The target is a thioredoxin-dependent peroxiredoxin from Porticoccaceae.

Target sequence: MKVLSTFFASIVFASMNVLADSSTIAESSTGTSALTKGTTIPAVSMTSVNGDQVDLSNFSKTPTIAIFYRGGWCPYCNRHLSAIQGIKDELREMGYQIVAISPDKVDELKRTSEGQQLDYQLLSDSKGDAARAFGIAFDAAKEYKPKYGERVVGMLENASGETHHQLPVPSVFILKNGKVEYSYSNPDYTVRLSADELLEAAKANR

Starting minibinder sequence: DDDDDDLSDDDEAEIKKDVLQMLDFFRRFMKKDDNGKGNEEDAAAVFALMMGGDDAKFKKRYKLFMKLVKEHN

Predicted structure:
């Protein structure tokens, strides 16, 4: 004679409100939503020119100016990085360190640093983790393939050494005391926060 | 009315620097087809991604870049 097994009451699983990291990317550069003042600095890892992993939340315990750019293949980006080089000593005197972040692989960072004669740190966000965490990543293949065709995809992959097609909207953040203290982001990649505007923002957030 | 020389010497130097950087990137990263024939379409697409906009400097950069791609490929 079979005994029916006792069926215990259904466990109601509470929906886990896993706050997915805001890692969904915008479909276009104008659809991004950069982190704003008061936001906690995300924990993200990037690669130094020496191949070492650098954790941005740990790195930014020192006041940090973080410059996100498209890559060393972008002349607008290179001019901006060179302009920042011209004011780096004044920023450092205020207590800031400077990092510039792009999806470029390490070899491209070295070319950019040498070519623009930069002596502040460049970090590789080749997988796009930092750009996504800062809310500035967009799907560049989706934005650019309709305009320019399939060839743009190959360029993006060759620059990063990865198979994704994400780019950051050019942005500048001031990171201090575990928080974003200043945020500039402009989907028009031909426009940058000027060196003078950055000096003003750095002074105001000292 | 077709005066391509309305730019200053500083603007001309900027244009040349931009084009040489873009050409260096293009040569390193863009796959050539077997006969080089796809290079012009690739160059136009890459240029558009690098240097969006439509000002007078854009047009001069584009002309010079495409000229150098044709001459060196």
């Amino acid at each position: 004679m079979k005994v029916l097994s006792t069926f215990f009451a259904s466990i109601v699983f509470a929906s886990m409100n896993v706050l997915a990291d805001s890692s969904t990317i915008a479909e276009s550069s104008t659809g991004t939503s950069a982190l704003t003042k008061g936001t906690t600095i995300p924990a993200v890892s990037m690669t130094s020119v020496n191949g070492d992993q650098v954790d941005l939340s740990n790195f930014s315990k020192t006041p940090t100016i973080a410059i996100f750019y498209r890559g060393g293949w972008c002349p607008y980006c290179n001019r901006h990085l060179s302009a920042i080089q011209g004011i780096k000593d004044e920023l450092r005197e205020m207590g800031y360190q400077i990092v510039a972040i792009s999806p470029d692989k390490v070899d491209e960072l070295k070319r950019t640093s040498e070519g623009q004669q930069l002596d502040y740190q460049l970090l590789s966000d080749s997988k796009g983790d930092a750009a996504r965490a800062f809310g500035i990543a967009f799907d560049a293949a989706k934005e650019y393939k309709p305009k320019y065709g399939e060839r743009v995809v190959g360029m993006l992959e060759n620059a990063s050494g990865e198979t994704h097609h994400q780019l950051p909207v050019p942005s500048v953040f001031i990171l201090k005391n575990g928080k974003v203290e200043y945020s500039y982001s402009n989907p028009d990649y031909t426009v940058r926060l000027s060196a003078d505007e950055l000096l003003e923002a750095a002074k105001a957030n000292r | 009315d077709d005066d391509d020389d309305d730019l200053s010497d500083d603007d001309e130097a900027e244009i040349k620097k931009d084009v040489l950087q873009m050409l260096d990137f293009f040569r390193r990263f863009m796959k050539k087809d077997d006969n080089g024939k796809g290079n012009e379409e690739d160059a136009a697409a890459v240029f558009a991604l690098m240097m969006g906009g439509d000002d007078a400097k854009f047009k001069k950069r584009y002309k010079l870049f495409m000229k150098l791609v044709k001459e060196h490929n």

All structures and binding outcomes here are computer predictions, not measurements.

The first variant, E41N in the binder's second helix, left predicted binding about the same. E41 had formed a salt bridge with the target's R151, whereas asparagine made no steady contact. That bridge appeared dispensable, perhaps because the binder's D42 also paired with R151. The starting design remained the baseline.

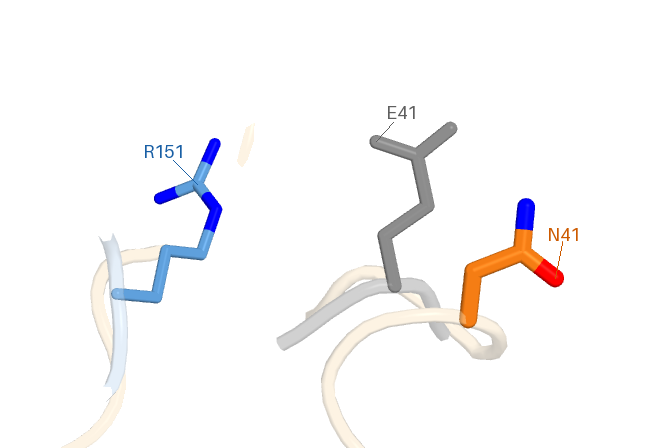
E41N, with the old side chain in gray, the new one in orange and the target's R151 in blue. Only one of the repeated predictions is pictured each time, with dashes for its possible hydrogen bonds; only those that persist from model to model count as bonds in the text.

A45N, one turn along the same helix, gave a better predicted binder. Alanine had rested against the target's Y148 and R151. Asparagine touched Y148 and V152 and hydrogen-bonded to the Y148 backbone, something a methyl group cannot do. That bond plausibly helped, although contacts also changed elsewhere, including a new backbone hydrogen bond from binder M50 to target R70. A45N joined the baseline.

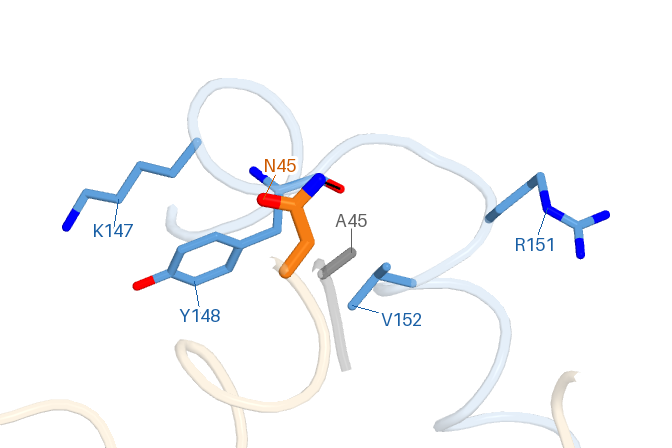
A45N beside the target's K147, Y148, R151 and V152.

M51L, at the end of the second helix, was predicted to diminish binding and was dropped. Both side chains lay against the target's P75 and Y76, so the contacts did not explain the difference.

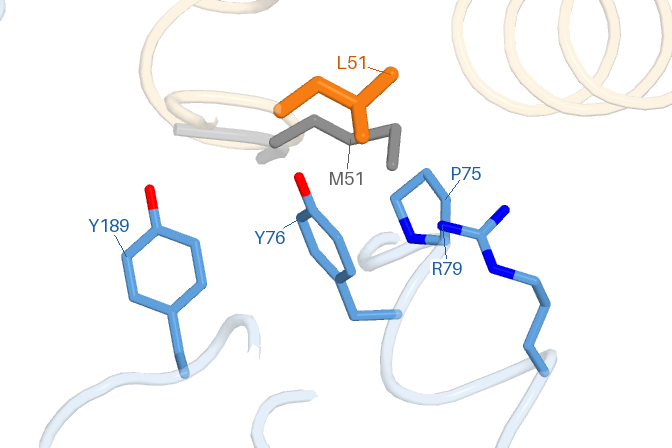
M51L with the target's P75, Y76, R79 and Y189.

In the first helix, E14L made a poorer predicted binder. Leucine still touched the target's R79 but could not replace glutamate's salt bridge to it, suggesting that the charge mattered here. E14 stayed.

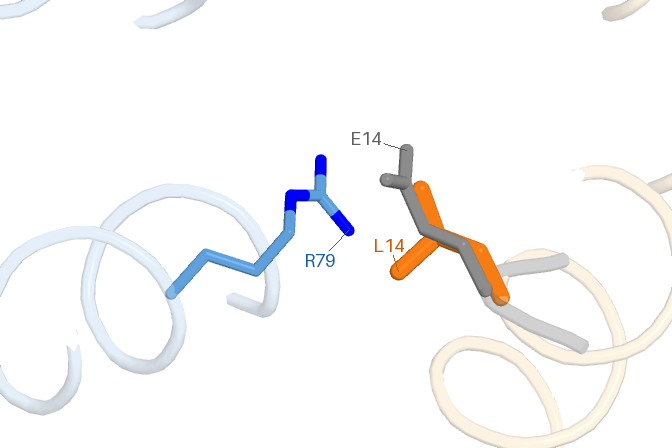
E14L next to the target's R79.

F58H, in a binder loop, was predicted to boost binding. Neither residue made steady contact with the target, so any effect was probably indirect. Elsewhere, binder F29 regained a backbone hydrogen bond to target N158 that had disappeared with A45N, and binder M30 met target V152, while binder D34 lost a salt bridge to target R151. The baseline now carried A45N and F58H.

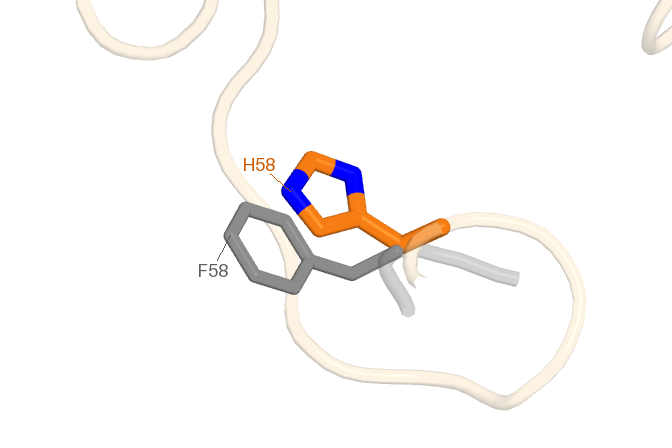
F58H, with no target residue close enough to draw.

Together, D9E, F29V, N45Y and A48K produced a poorer predicted binder. Position 9 stayed off the interface. The smaller V29 still touched the target's N158 but lost the hydrogen bond to it, along with phenylalanine's reach to E108 and A159. Y45 gave up the bond to the target's Y148 backbone, and K48 lost a backbone bond to target Y189. Any of these losses could have contributed, and none of the mutations was kept.

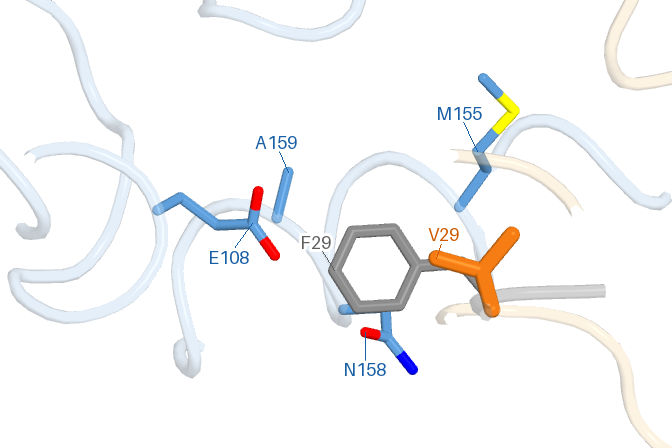
F29V near the target's E108, M155, N158 and A159.

Predicted binding hardly moved with D24S. This first-helix aspartate had only grazed the target's R111, and serine made no lasting contact, so there seemed little to lose. The baseline was unchanged.

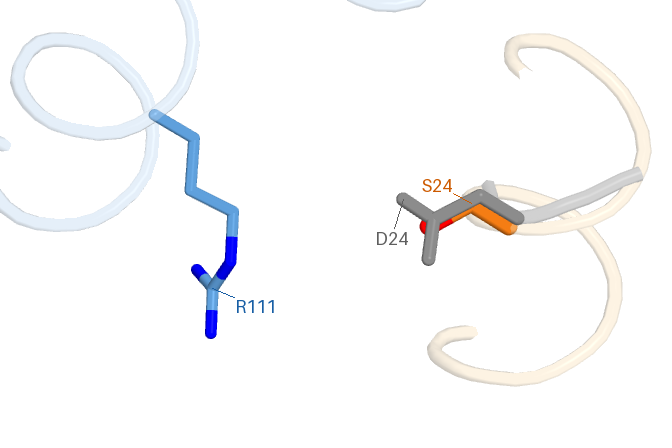
D24S and the target's R111.

A48M was neither a better nor a poorer predicted binder. Like alanine, methionine leaned on the target's Y148 while its backbone hydrogen-bonded to Y189. The longer side chain found no new partner, and A48 stayed.

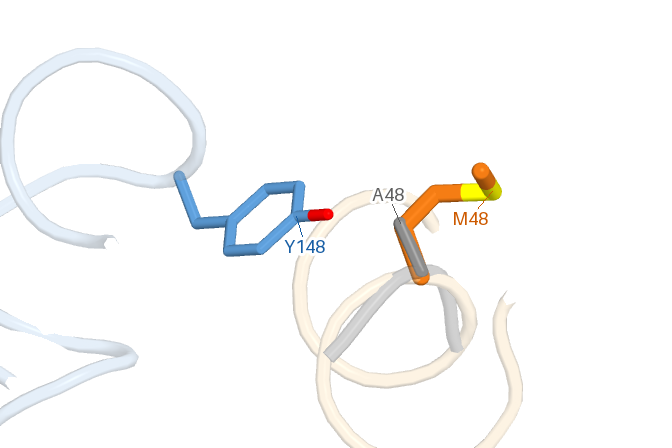
A48M beside the target's Y148.

D18E, in the first helix, made no clear difference to predicted binding. The longer acid preserved both the salt bridge to the target's R79 and the contact with P75, suggesting that either length served. Binder Q21 gained a hydrogen bond to target Q116, but the variant was not adopted.

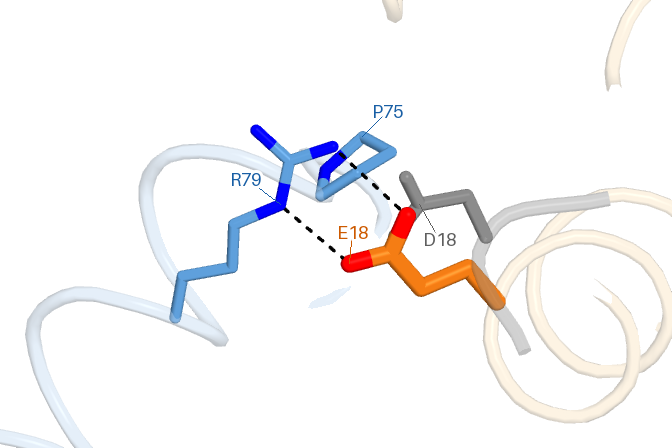
D18E with the target's P75 and R79.

Combining D18E, F25Y, V46I and G52Y was predicted to diminish binding. E18 kept the aspartate's partners. Y25 stayed against the target's W73 and hydrogen-bonded to the G72 backbone, but left M155 and A159. I46 traded target V152 for Y148 and R151, and Y52 touched target P75 while losing glycine's backbone bond to Y189. The binder also shifted on the target, perhaps to accommodate the added bulk. No single mutation could be blamed, and the set was discarded.

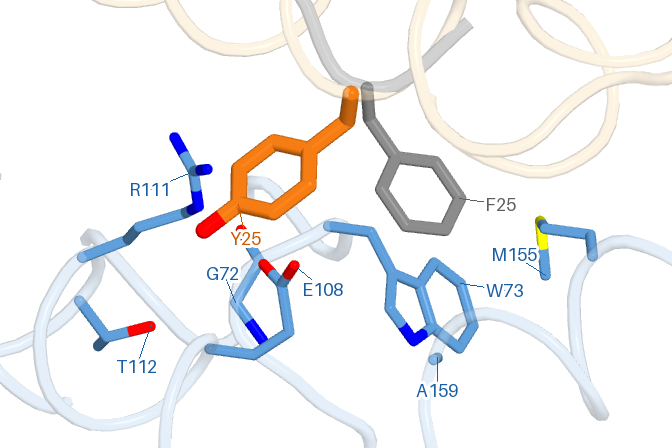
F25Y among the target's G72, W73, E108, R111, T112, M155 and A159.

The variant carrying M22R, F29M, M50F and R61G was a far poorer predicted binder. R22 brought a charge against the target's largely nonpolar W73 and P75, while M29 lost touch with target E108 and A159. F50 reached target Y144 but lost its backbone bond to R70. G61 removed a positive charge near the target's R79, in principle a relief. The binder again shifted, and although crowding or the charge at 22 may have contributed, the causes could not be separated. The baseline stood.

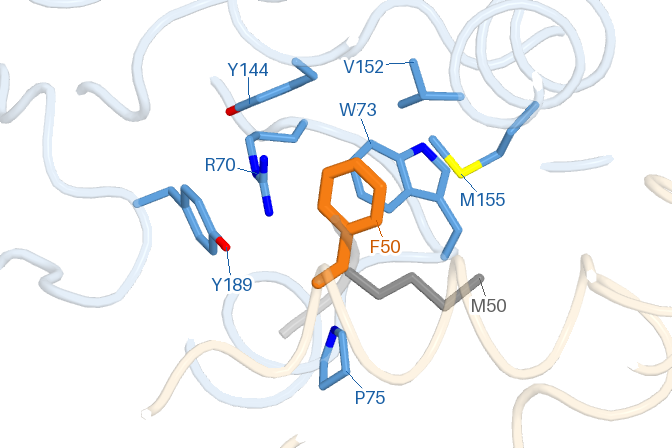
M50F among the target's R70, W73, P75, Y144, V152, M155 and Y189.

M51L, retried with F58H now present, was again predicted to diminish binding. This time leucine kept the target's P75 but lost Y76, and binder M30 parted from target V152. Flexible methionine may have fitted this baseline better than branched leucine, and it stayed.

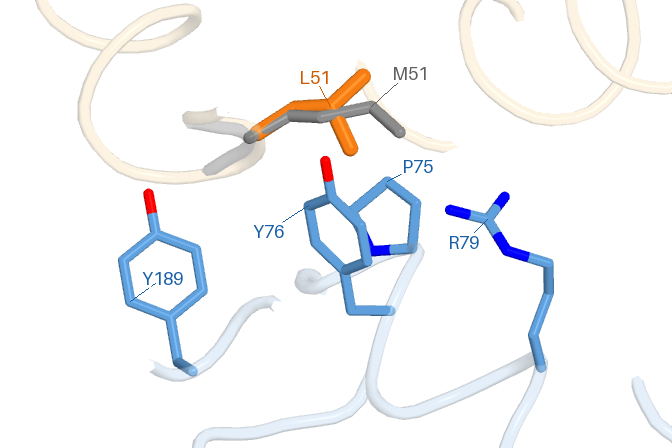
M51L near the target's P75, Y76, R79 and Y189.

On its own, N45Y made a far poorer predicted binder. Tyrosine held no steady contact, forfeiting asparagine's hydrogen bond to the target's Y148 backbone and its fit against Y148 and V152. In the earlier combination, Y45 had still touched the target, which may be why that setback was milder. Both results pointed to a compact polar side chain here, and N45 was retained.

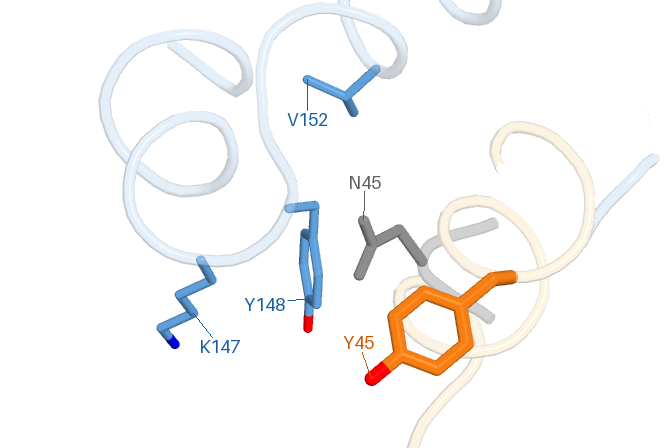
N45Y beside the target's K147, Y148 and V152.

The loop mutation D33N left predicted binding essentially level. Aspartate had no steady partner and asparagine merely brushed the target's R151, consistent with a peripheral position. It was not carried forward.

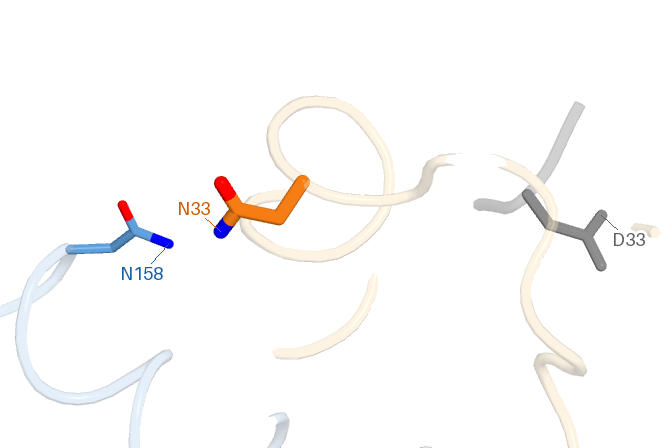
D33N and the target's N158, with the old binder laid onto the new pose.

L49W, in the second helix, was predicted to diminish binding. Leucine had nestled among the target's Y144, Y148, V152 and M155, with backbone hydrogen bonds to R70 and Y189. Tryptophan reached W73 and L156 but lost M155 and the R70 bond, suggesting that its large ring disturbed the backbone's seating. L49 stayed.

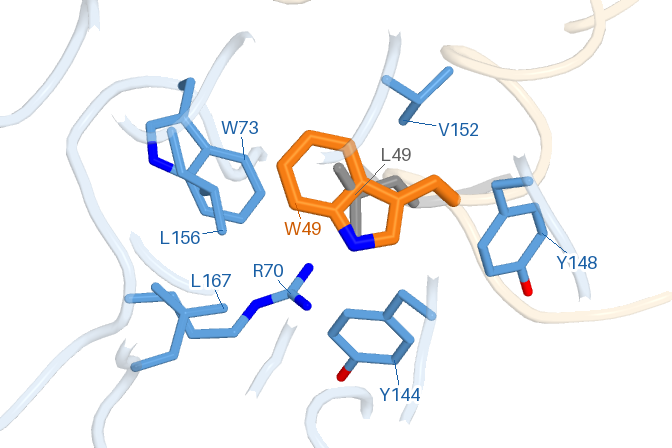
L49W among the target's R70, W73, Y144, Y148, V152, L156 and L167.

D18E, G38F, V46A and M51L together yielded a better predicted binder and became the baseline. E18 kept the salt bridge to the target's R79 but left P75, and F38, in a loop, made no steady contact. A46 touched target M155 as well as V152, while L51 held target P75 and Y76. Elsewhere, binder K17 gained a hydrogen bond to the target's G115 backbone, binder Q21 switched from target N78 to Q116, and binder L49 exchanged target M155 for L156. Alone, D18E had been neutral and M51L unfavorable, so the other mutations may have outweighed leucine's cost or changed its fit. None could be credited individually.

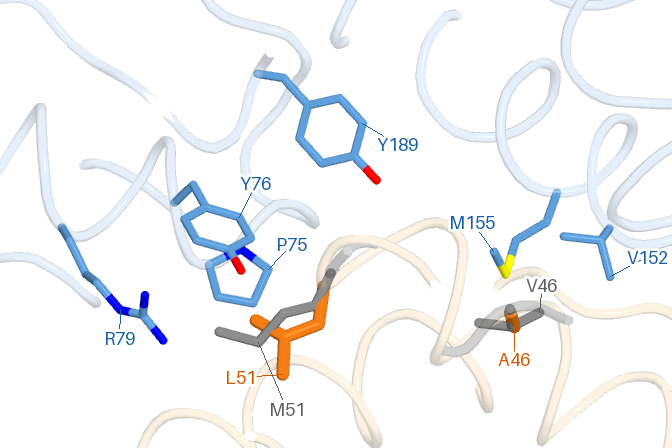
M51L and V46A with the target's P75, Y76, R79, V152, M155 and Y189.

That variant was the best overall and a far better predicted binder than the start, with a confidently modelled interface. It carried D18E, G38F, A45N, V46A, M51L and F58H.

Final sequence: DDDDDDLSDDDEAEIKKEVLQMLDFFRRFMKKDDNGKFNEEDAANAFALMLGGDDAKHKKRYKLFMKLVKEHN

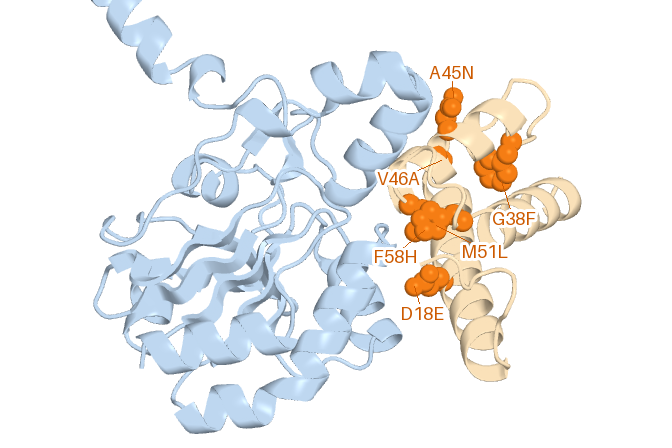
The final complex, with the target in pale blue, the binder in pale orange and side chains that differ from the start as orange spheres.

Against this target, the predictions favored a closely fitted nonpolar center. The binder's M22, F25, M50 and L51 covered the target's W73, P75 and Y76, while binder F29, M30, A46 and L49 lined the target's helical surface from Y144 to A159. Leucine suited position 49 better than tryptophan, and position 48 accepted alanine or methionine. At 51, methionine was preferred in direct comparisons, and leucine succeeded only alongside other mutations.

Around that center, they favored well-placed polar groups: asparagine at binder position 45 for the target's Y148 backbone, glutamate at 14 and either acid at 18 for target R79, and backbone hydrogen bonds from 49 and 50 to target R70. Histidine at 58 helped without a steady contact, whereas the acids at 24, 33 and 41 were individually dispensable. The predictions argued against replacing the acid at 14 with leucine, putting large aromatic rings at 45 or 49, and enlarging several central side chains at once.